The target is a bacterial DUF2750 domain-containing protein.

Target sequence: MSVAGAQAEAFYSELLDGGAVFTVRDDRGYPAPQNGSGQRAQPFWSKRSRAEHIVDSVPAYGGFDVVEIDGERWRERWLPGLEKDGIHVGLNWSGDDATGYDLPPADVLRNLDARAGSLD

Starting nanobody, numbered sequentially along the chain: QVQLQESGGGLVQAGGSLRLSCTTSGFDFSQINVSWFRQAPGEEREFVGAISSSGTKTDYADSVKGRFTISRDNAKNTFYLQMNSLKTEDTAVYYCAKLVFFSTGATETTVQYWGQGTQVTVSS

This is the structural model for those sequences.
């Protein structure tokens, strides 16, 4: 399993356990960088420490503040808003360049619902 | 590239009027919710007003209700702030903004993208 794959898997379990997501913002707002295909994605992290590590260690993120968003509000307000805007959700991006997977908000919601419904 | 650009700021006497414009690019404008904020020197940015993507919902700060009107022209990818009965307390840098979602009482934490700002100065 790649590092990106492991971080994406951890996103769902950590969010369901902790009840919040974290993102970053500066004076211009919340970044949504384009990937190689031109698709914009806003990065989200499932723990504050993950977001803080990126801000501390990746120069492109050094000027940002970490923002906490309640998980229920994120699912009910943020994900539909991002879907309408055509912005993907970046999942626990990591490493020296803050890279990883991104998914449409609808797919993220489907994945959350599937895991929340599990009785394992 | 996503961009919001304000125009129409300037110097005006108290009791006067100004109309600000915000031209957008890089969005499907018909789908976005937009807002005006302002910041006086030494203050935090404060909400002024918002209009939903359809134009059917609006919200205004109490300090500007009845004096300011927000509107949008989807054909021009532009929205406006009509400011009437201006007071010296309205002196600020005015920012247009794209919201993540529409809500009443919007705060800067729901702003996805900010414009660069335009100065409005109201003299007595």
């Amino acid at each position: 399993m790649s590092v990106a794959g492991a971080q994406a898997e951890a996103f769902y379990s950590e969010l369901l356990d902790g009840g919040a997501v974290f993102t970053v913002r500066d004076d211009r707002g919340y970044p949504a960088p384009q990937n190689g295909s031109g698709q914009r994605a806003q990065p989200f992290w499932s723990k504050r420490s993950r977001a803080e590590h990126i801000v501390d260690s990746v120069p492109a993120y050094g000027g940002f503040d970490v923002v906490e968003i309640d998980g229920e509000r994120w699912r009910e307000r943020w994900l539909p808003g991002l879907e309408k805007d055509g912005i993907h959700v970046g999942l626990n991006w990591s490493g020296d360049d803050a890279t990883g997977y991104d998914l449409p908000p609808a797919d993220v919601l489907r994945n959350l619902d599937a895991r929340a419904g599990s009785l394992d | 590239q996503v961009q919001l650009q304000e125009s129409g700021g300037g110097l005006v006497q108290a009791g006067g009027s100004l109309r600000l414009s915000c031209t957008t690019s890089g969005f499907d404008f018909s789908q976005i919710n937009v807002s005006w904020f302002r910041q006086a020197p030494g203050e935090e940015r404060e909400f002024v007003g918002a209009i939903s993507s359809s134009g059917t919902k609006t919200d205004y700060a109490d300090s500007v209700k009845g004096r300011f009107t927000i509107s949008r022209d989807n054909a021009k990818n532009t929205f406006y702030l009509q400011m009437n009965s201006l007071k010296t307390e309205d002196t600020a840098v005015y920012y247009c903004a794209k919201l993540v979602f529409f809500s009443t009482g919007a705060t800067e934490t729901t702003v996805q993208y900010w414009g660069q700002g335009t100065q409005v100065t109201v003299s007595s």

All structures and effects described here are computed predictions, unconfirmed by experiment.

## Variant 1: N33->D

The CDR1 swap N33->D is predicted to boost binding over the starting design. N33 has no stable partner, whereas D33 forms a salt bridge with target K84, the likely source of the gain. This variant becomes the reference, the best design so far and the base for further swaps.

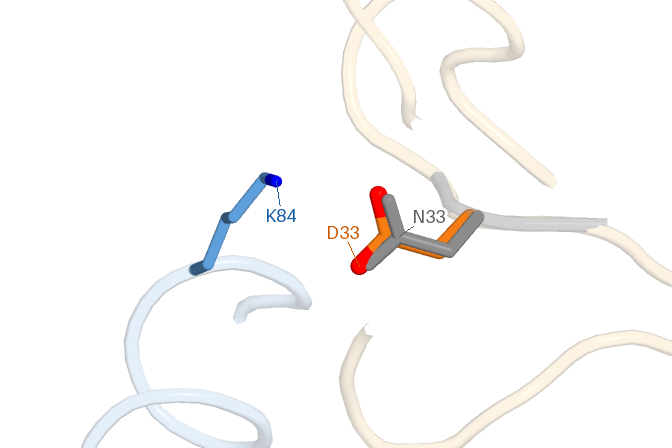
N33->D beside target K84, with the old side chain gray, the new one orange and the target blue. Each close-up shows one of several predicted models, with close polar atoms joined by dashes; some don't hold up in repeat predictions, and the text doesn't count them.

## Variant 2: T109->L

With T109->L in CDR3, predicted affinity is higher, and the swap is kept. Both residues hydrogen-bond to target Y30 through their backbone, so the contacts do not explain the improvement.

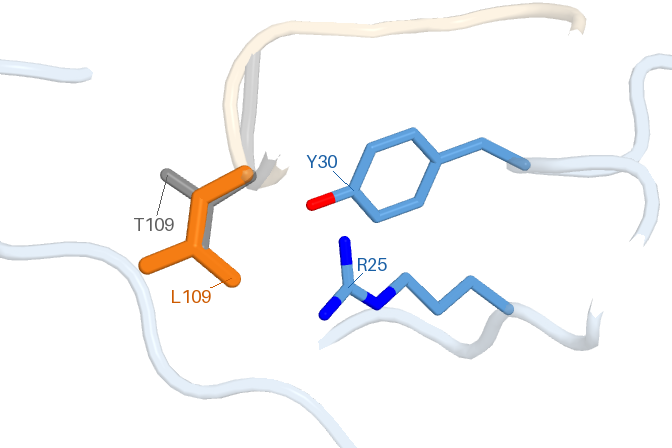
T109->L with target R25 and Y30.

## Variant 3: L109->D

At the same position, L109->D is predicted to stabilize the complex. Aspartate keeps the backbone bond to target Y30 and adds a salt bridge with target R73. The charge pair apparently outweighs two losses: binder F101's packing against R73 and binder E108's backbone hydrogen bond to target R25. D109 enters the reference.

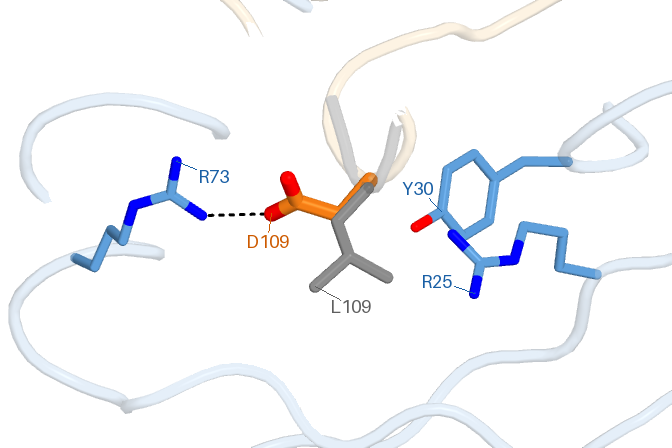
L109->D with target R25, Y30 and R73.

## Variant 4: D109->V

D109->V makes the nanobody far less likely to bind, by the model. Valine holds neither target Y30 nor R73, and the pose shifts. Binder S53, V100 and F102 also lose their respective contacts with target K84, L82 and R77. Removing the charge probably contributes, but cannot be the whole explanation, since uncharged threonine and leucine both keep the Y30 bond. D109 stays.

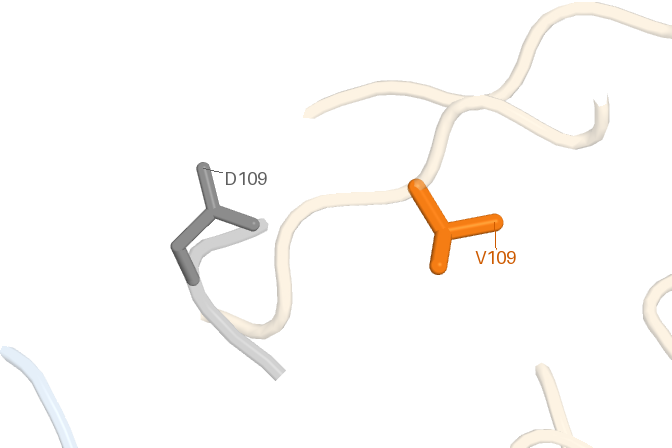
D109->V, with the old binder laid onto the new pose.

## Variant 5: L99->T

Predicted affinity is lower with L99->T in CDR3. Either residue only grazes target D85, and binder V100 gains packing against target G81, so the contacts offer no clear cause. Leucine may help support the loop's shape, and it is retained.

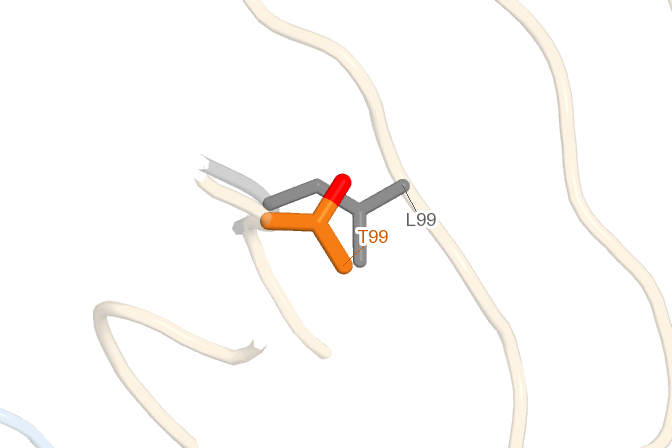
L99->T in the binder.

## Variant 6: Q31->K and T110->E

Together, Q31->K in CDR1 and T110->E in CDR3 are predicted to boost binding. Position 31 stays at the fringe of target K84 and D85. Position 110 goes from marginal contact with target R73 to a salt bridge, while binder D109 switches its bridge from R73 to target R25. Giving each arginine its own acidic partner is a plausible benefit, although neither swap is tested alone. Both carry forward.

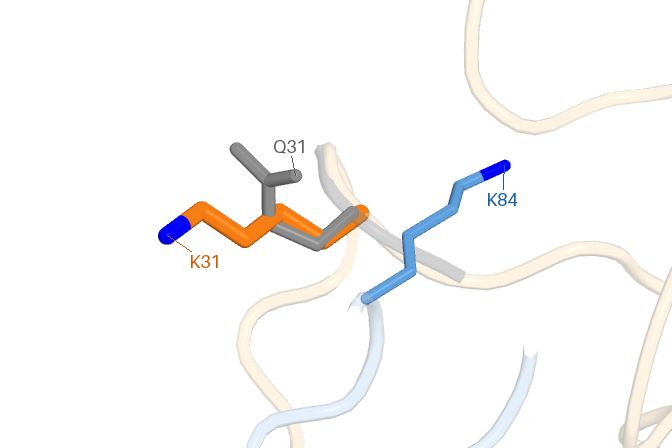
Q31->K with target K84.

## Variant 7: F102->Q

The CDR3 swap F102->Q is predicted to destabilize the complex severely. In the reference, the F102 backbone hydrogen-bonds to target R77; with glutamine, the binder cannot be placed reliably. Glutamine has the same backbone groups, so the ring may matter for holding the loop in position. F102 remains.

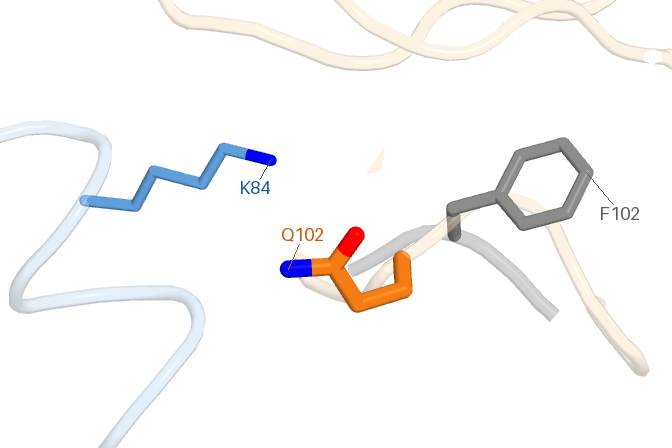
F102->Q with target K84.

## Variant 8: F101->W

Next door, F101->W is predicted to diminish binding. Phenylalanine rests against target R77 and W78. Tryptophan keeps both and reaches target R73, and binder V100 picks up target G81, but the backbone bond from binder F102 to R77 disappears. The larger ring may displace the loop at a cost that extra packing does not repay. The reference keeps F101.

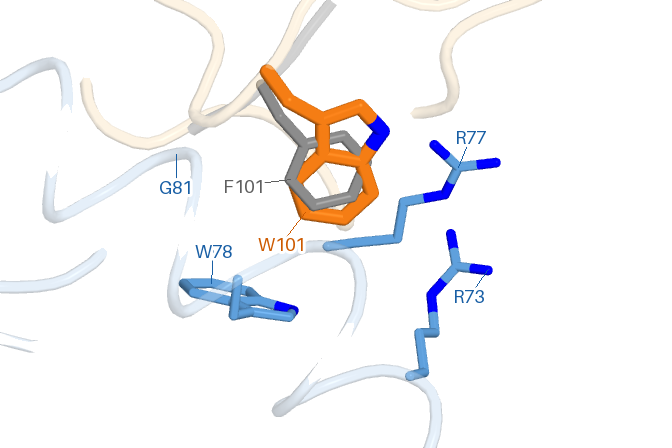
F101->W with target R73, R77, W78 and G81.

## Variant 9: I32->Y and Q112->W

Combining I32->Y in CDR1 with Q112->W in CDR3 gives much lower predicted affinity. I32 only brushes target D85, but Q112 hydrogen-bonds to the target Y30 backbone through both its backbone and side chain, and also bonds to target Q42. The variant has no dependable modelled pose. Disrupting the glutamine network could explain this, as could added bulk at binder position 32, and the two cannot be separated here. Neither swap is kept.

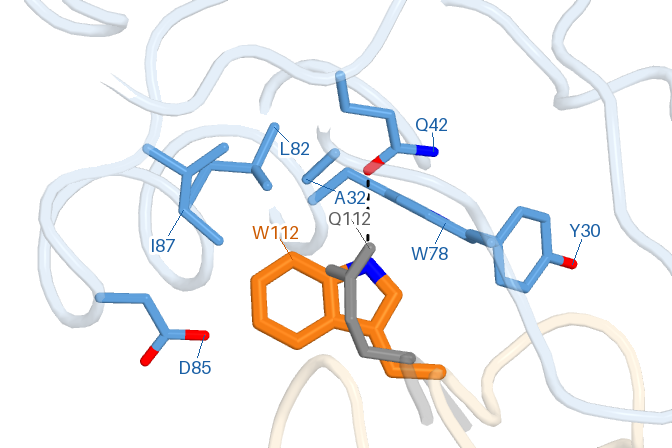
Q112->W with nearby target residues, including Y30, Q42 and W78.

## Variant 10: E110->R

Reversing a charge with E110->R is predicted to diminish binding sharply. The salt bridge with target R73 gives way to two positive side chains close together, and binder D109 loses its bridge to target R25. Repulsion in this arginine-rich patch is the probable cause. E110 stays.

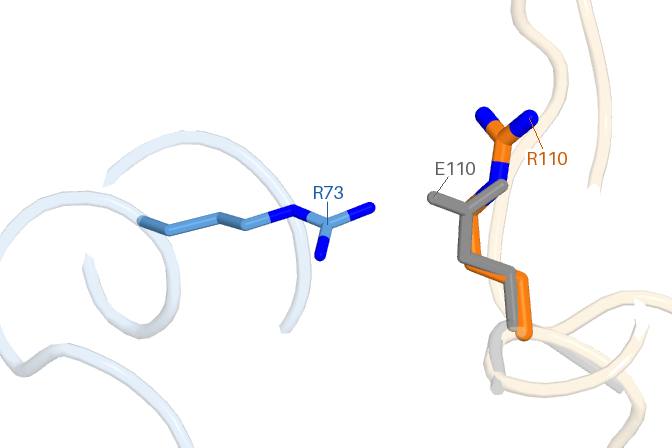
E110->R with target R73.

## Variant 11: S53->Q

By the model, S53->Q in CDR2 leaves the nanobody less likely to bind. Serine hydrogen-bonds to target K84, while glutamine makes only glancing contact. The short hydroxyl side chain seems better matched to that distance, and S53 is retained.

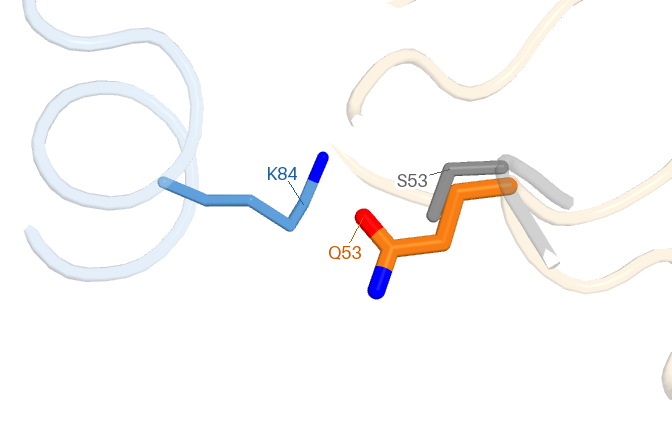
S53->Q with target K84.

## Variant 12: V100->I

Predicted affinity is essentially unchanged by V100->I in CDR3. Isoleucine preserves valine's packing against target W78 and L82 and extends to target Y30. This hydrophobic patch appears to accept the extra carbon without rewarding it, so the reference keeps V100.

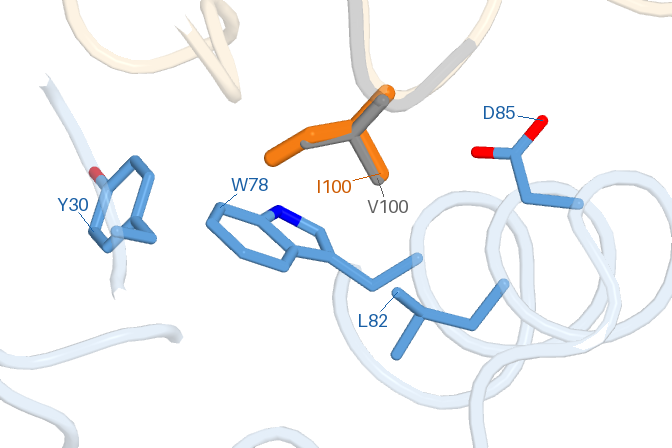
V100->I with target Y30, W78, L82 and D85.

## Variant 13: Y113->K

Y113->K, at the end of CDR3, is predicted to destabilize the complex. Tyrosine lightly touches target R28, Y30 and A32, and lysine retains only the faint R28 contact. The cost may come from losing the ring's coverage or from bringing a positive charge toward an arginine. Y113 remains.

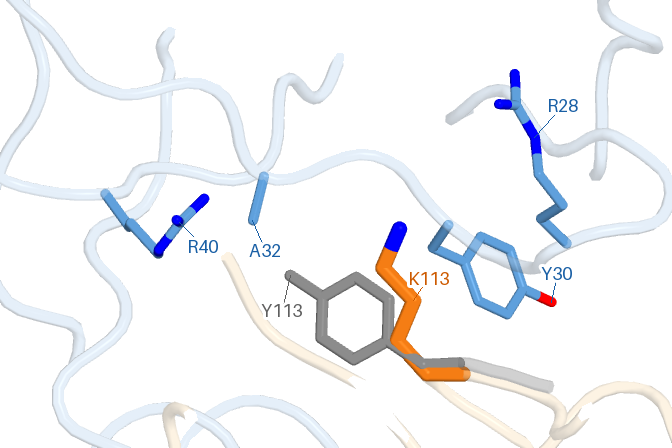
Y113->K with target R28, Y30, A32 and R40.

## Variant 14: I32->R

With I32->R, predicted affinity is far lower. Where isoleucine hardly meets target D85, arginine packs against it, forms a salt bridge with it and hydrogen-bonds to the target K84 backbone. However, binder D33 and S53 both lose their bonds to K84, and binder V100 comes away from target L82. The new contacts seem to displace more valuable ones, and the swap is dropped.

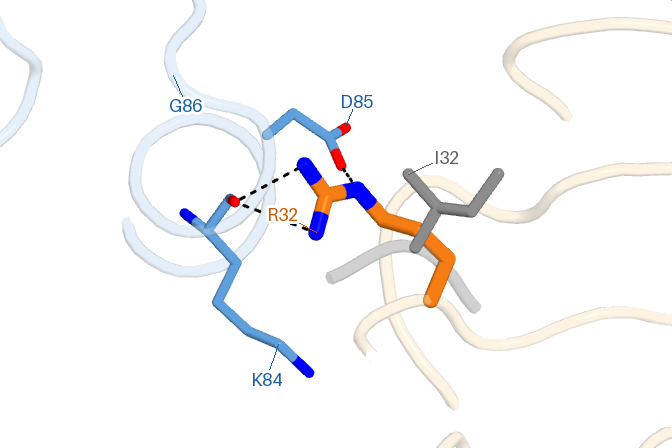
I32->R with target K84, D85 and G86.

## Variant 15: D33->L

D33->L is predicted to destabilize the complex greatly. The salt bridge with target K84 is lost, and leucine finds no lasting contact in its place. Since aspartate outperforms both leucine and the similarly sized asparagine, negative charge is probably what counts. D33 stays.

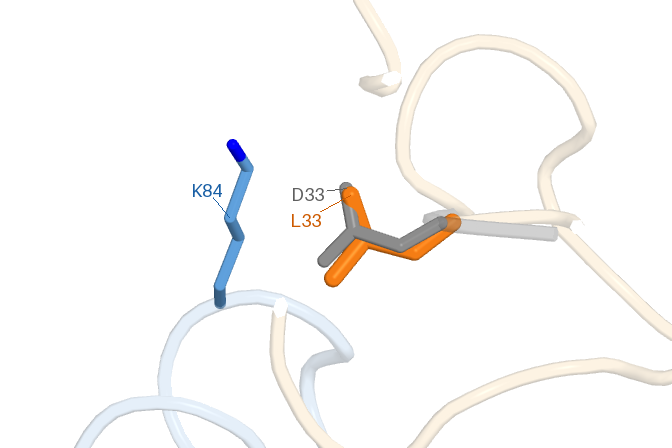
D33->L with target K84.

## Variant 16: K98->F and E110->A

The paired CDR3 swaps K98->F and E110->A make binding much less likely, by the model. The salt bridges from K98 to target D85 and from E110 to target R73 both vanish, neither replacement engages the target steadily, and the binder shifts. Each swap's share of the loss is unknown, and neither is adopted.

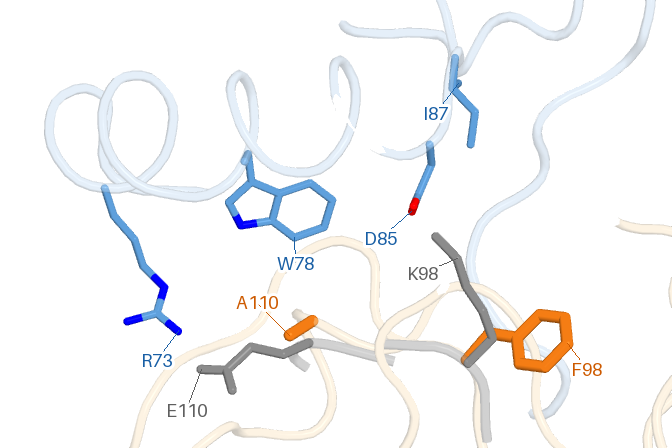
K98->F and E110->A with target R73, W78, D85 and I87.

## Variant 17: I32->A

I32->A is predicted to boost binding and joins the reference. Isoleucine's marginal touch on target D85 gives way to no steady contact, so direct interactions do not explain the gain. Given the result with arginine, a small residue may leave neighbouring binder residues more room to settle around target K84.

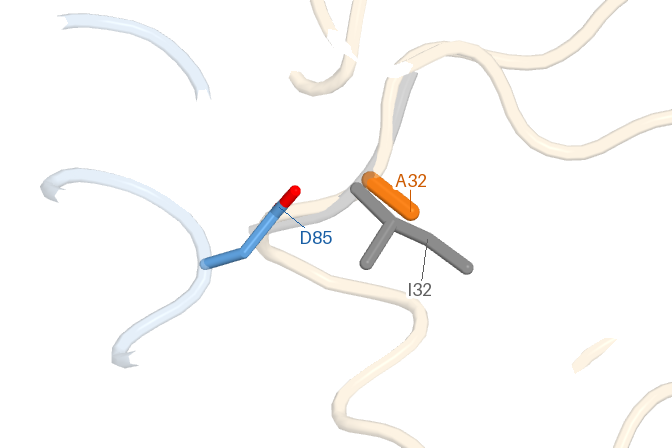
I32->A with target D85.

## The resulting design

Variant 17 is the best overall, with a confidently modelled interface and far higher predicted affinity than the start. It carries Q31->K, I32->A, N33->D, T109->D and T110->E.

Final sequence: QVQLQESGGGLVQAGGSLRLSCTTSGFDFSKADVSWFRQAPGEEREFVGAISSSGTKTDYADSVKGRFTISRDNAKNTFYLQMNSLKTEDTAVYYCAKLVFFSTGATEDEVQYWGQGTQVTVSS

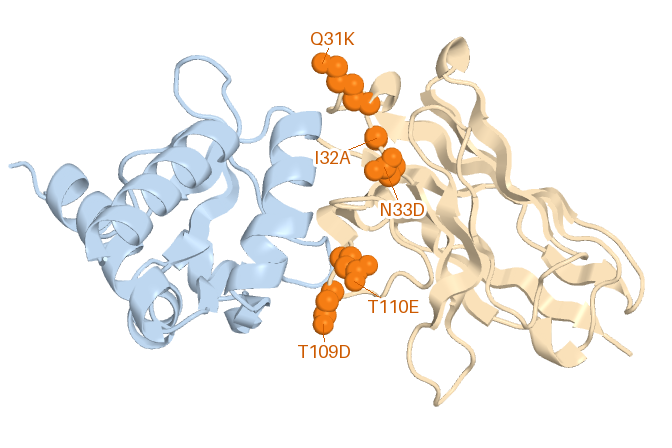
The whole final complex, with the target pale blue, the binder pale orange and side chains that differ from the start as orange spheres.

## What this target wants

The predictions favor complementary charges around a hydrophobic patch. Acidic side chains suit binder positions 33, 109 and 110, facing target K84, R25 and R73 respectively. Binder K98 pairs with target D85, and a short polar residue, S53, gives target K84 another partner.

For packing, the predictions favor valine or isoleucine at binder position 100 against target W78 and L82, and phenylalanine at 101 against target R73, R77 and W78. Binder L99, F102 and Y113 are worth keeping, although their side chains have little evident role in direct contact. The best design also retains binder Q112, bonded to target Y30 and Q42, and framework W114, which packs against target R28 and pairs with its backbone. Neither is tested alone.

Binder position 32 does best with a small side chain. The predictions argue against arginine there or at 110, removal of the established salt bridges, and larger residues at 53 or 101. An added contact is unlikely to help when it displaces existing bonds to target K84 or R77.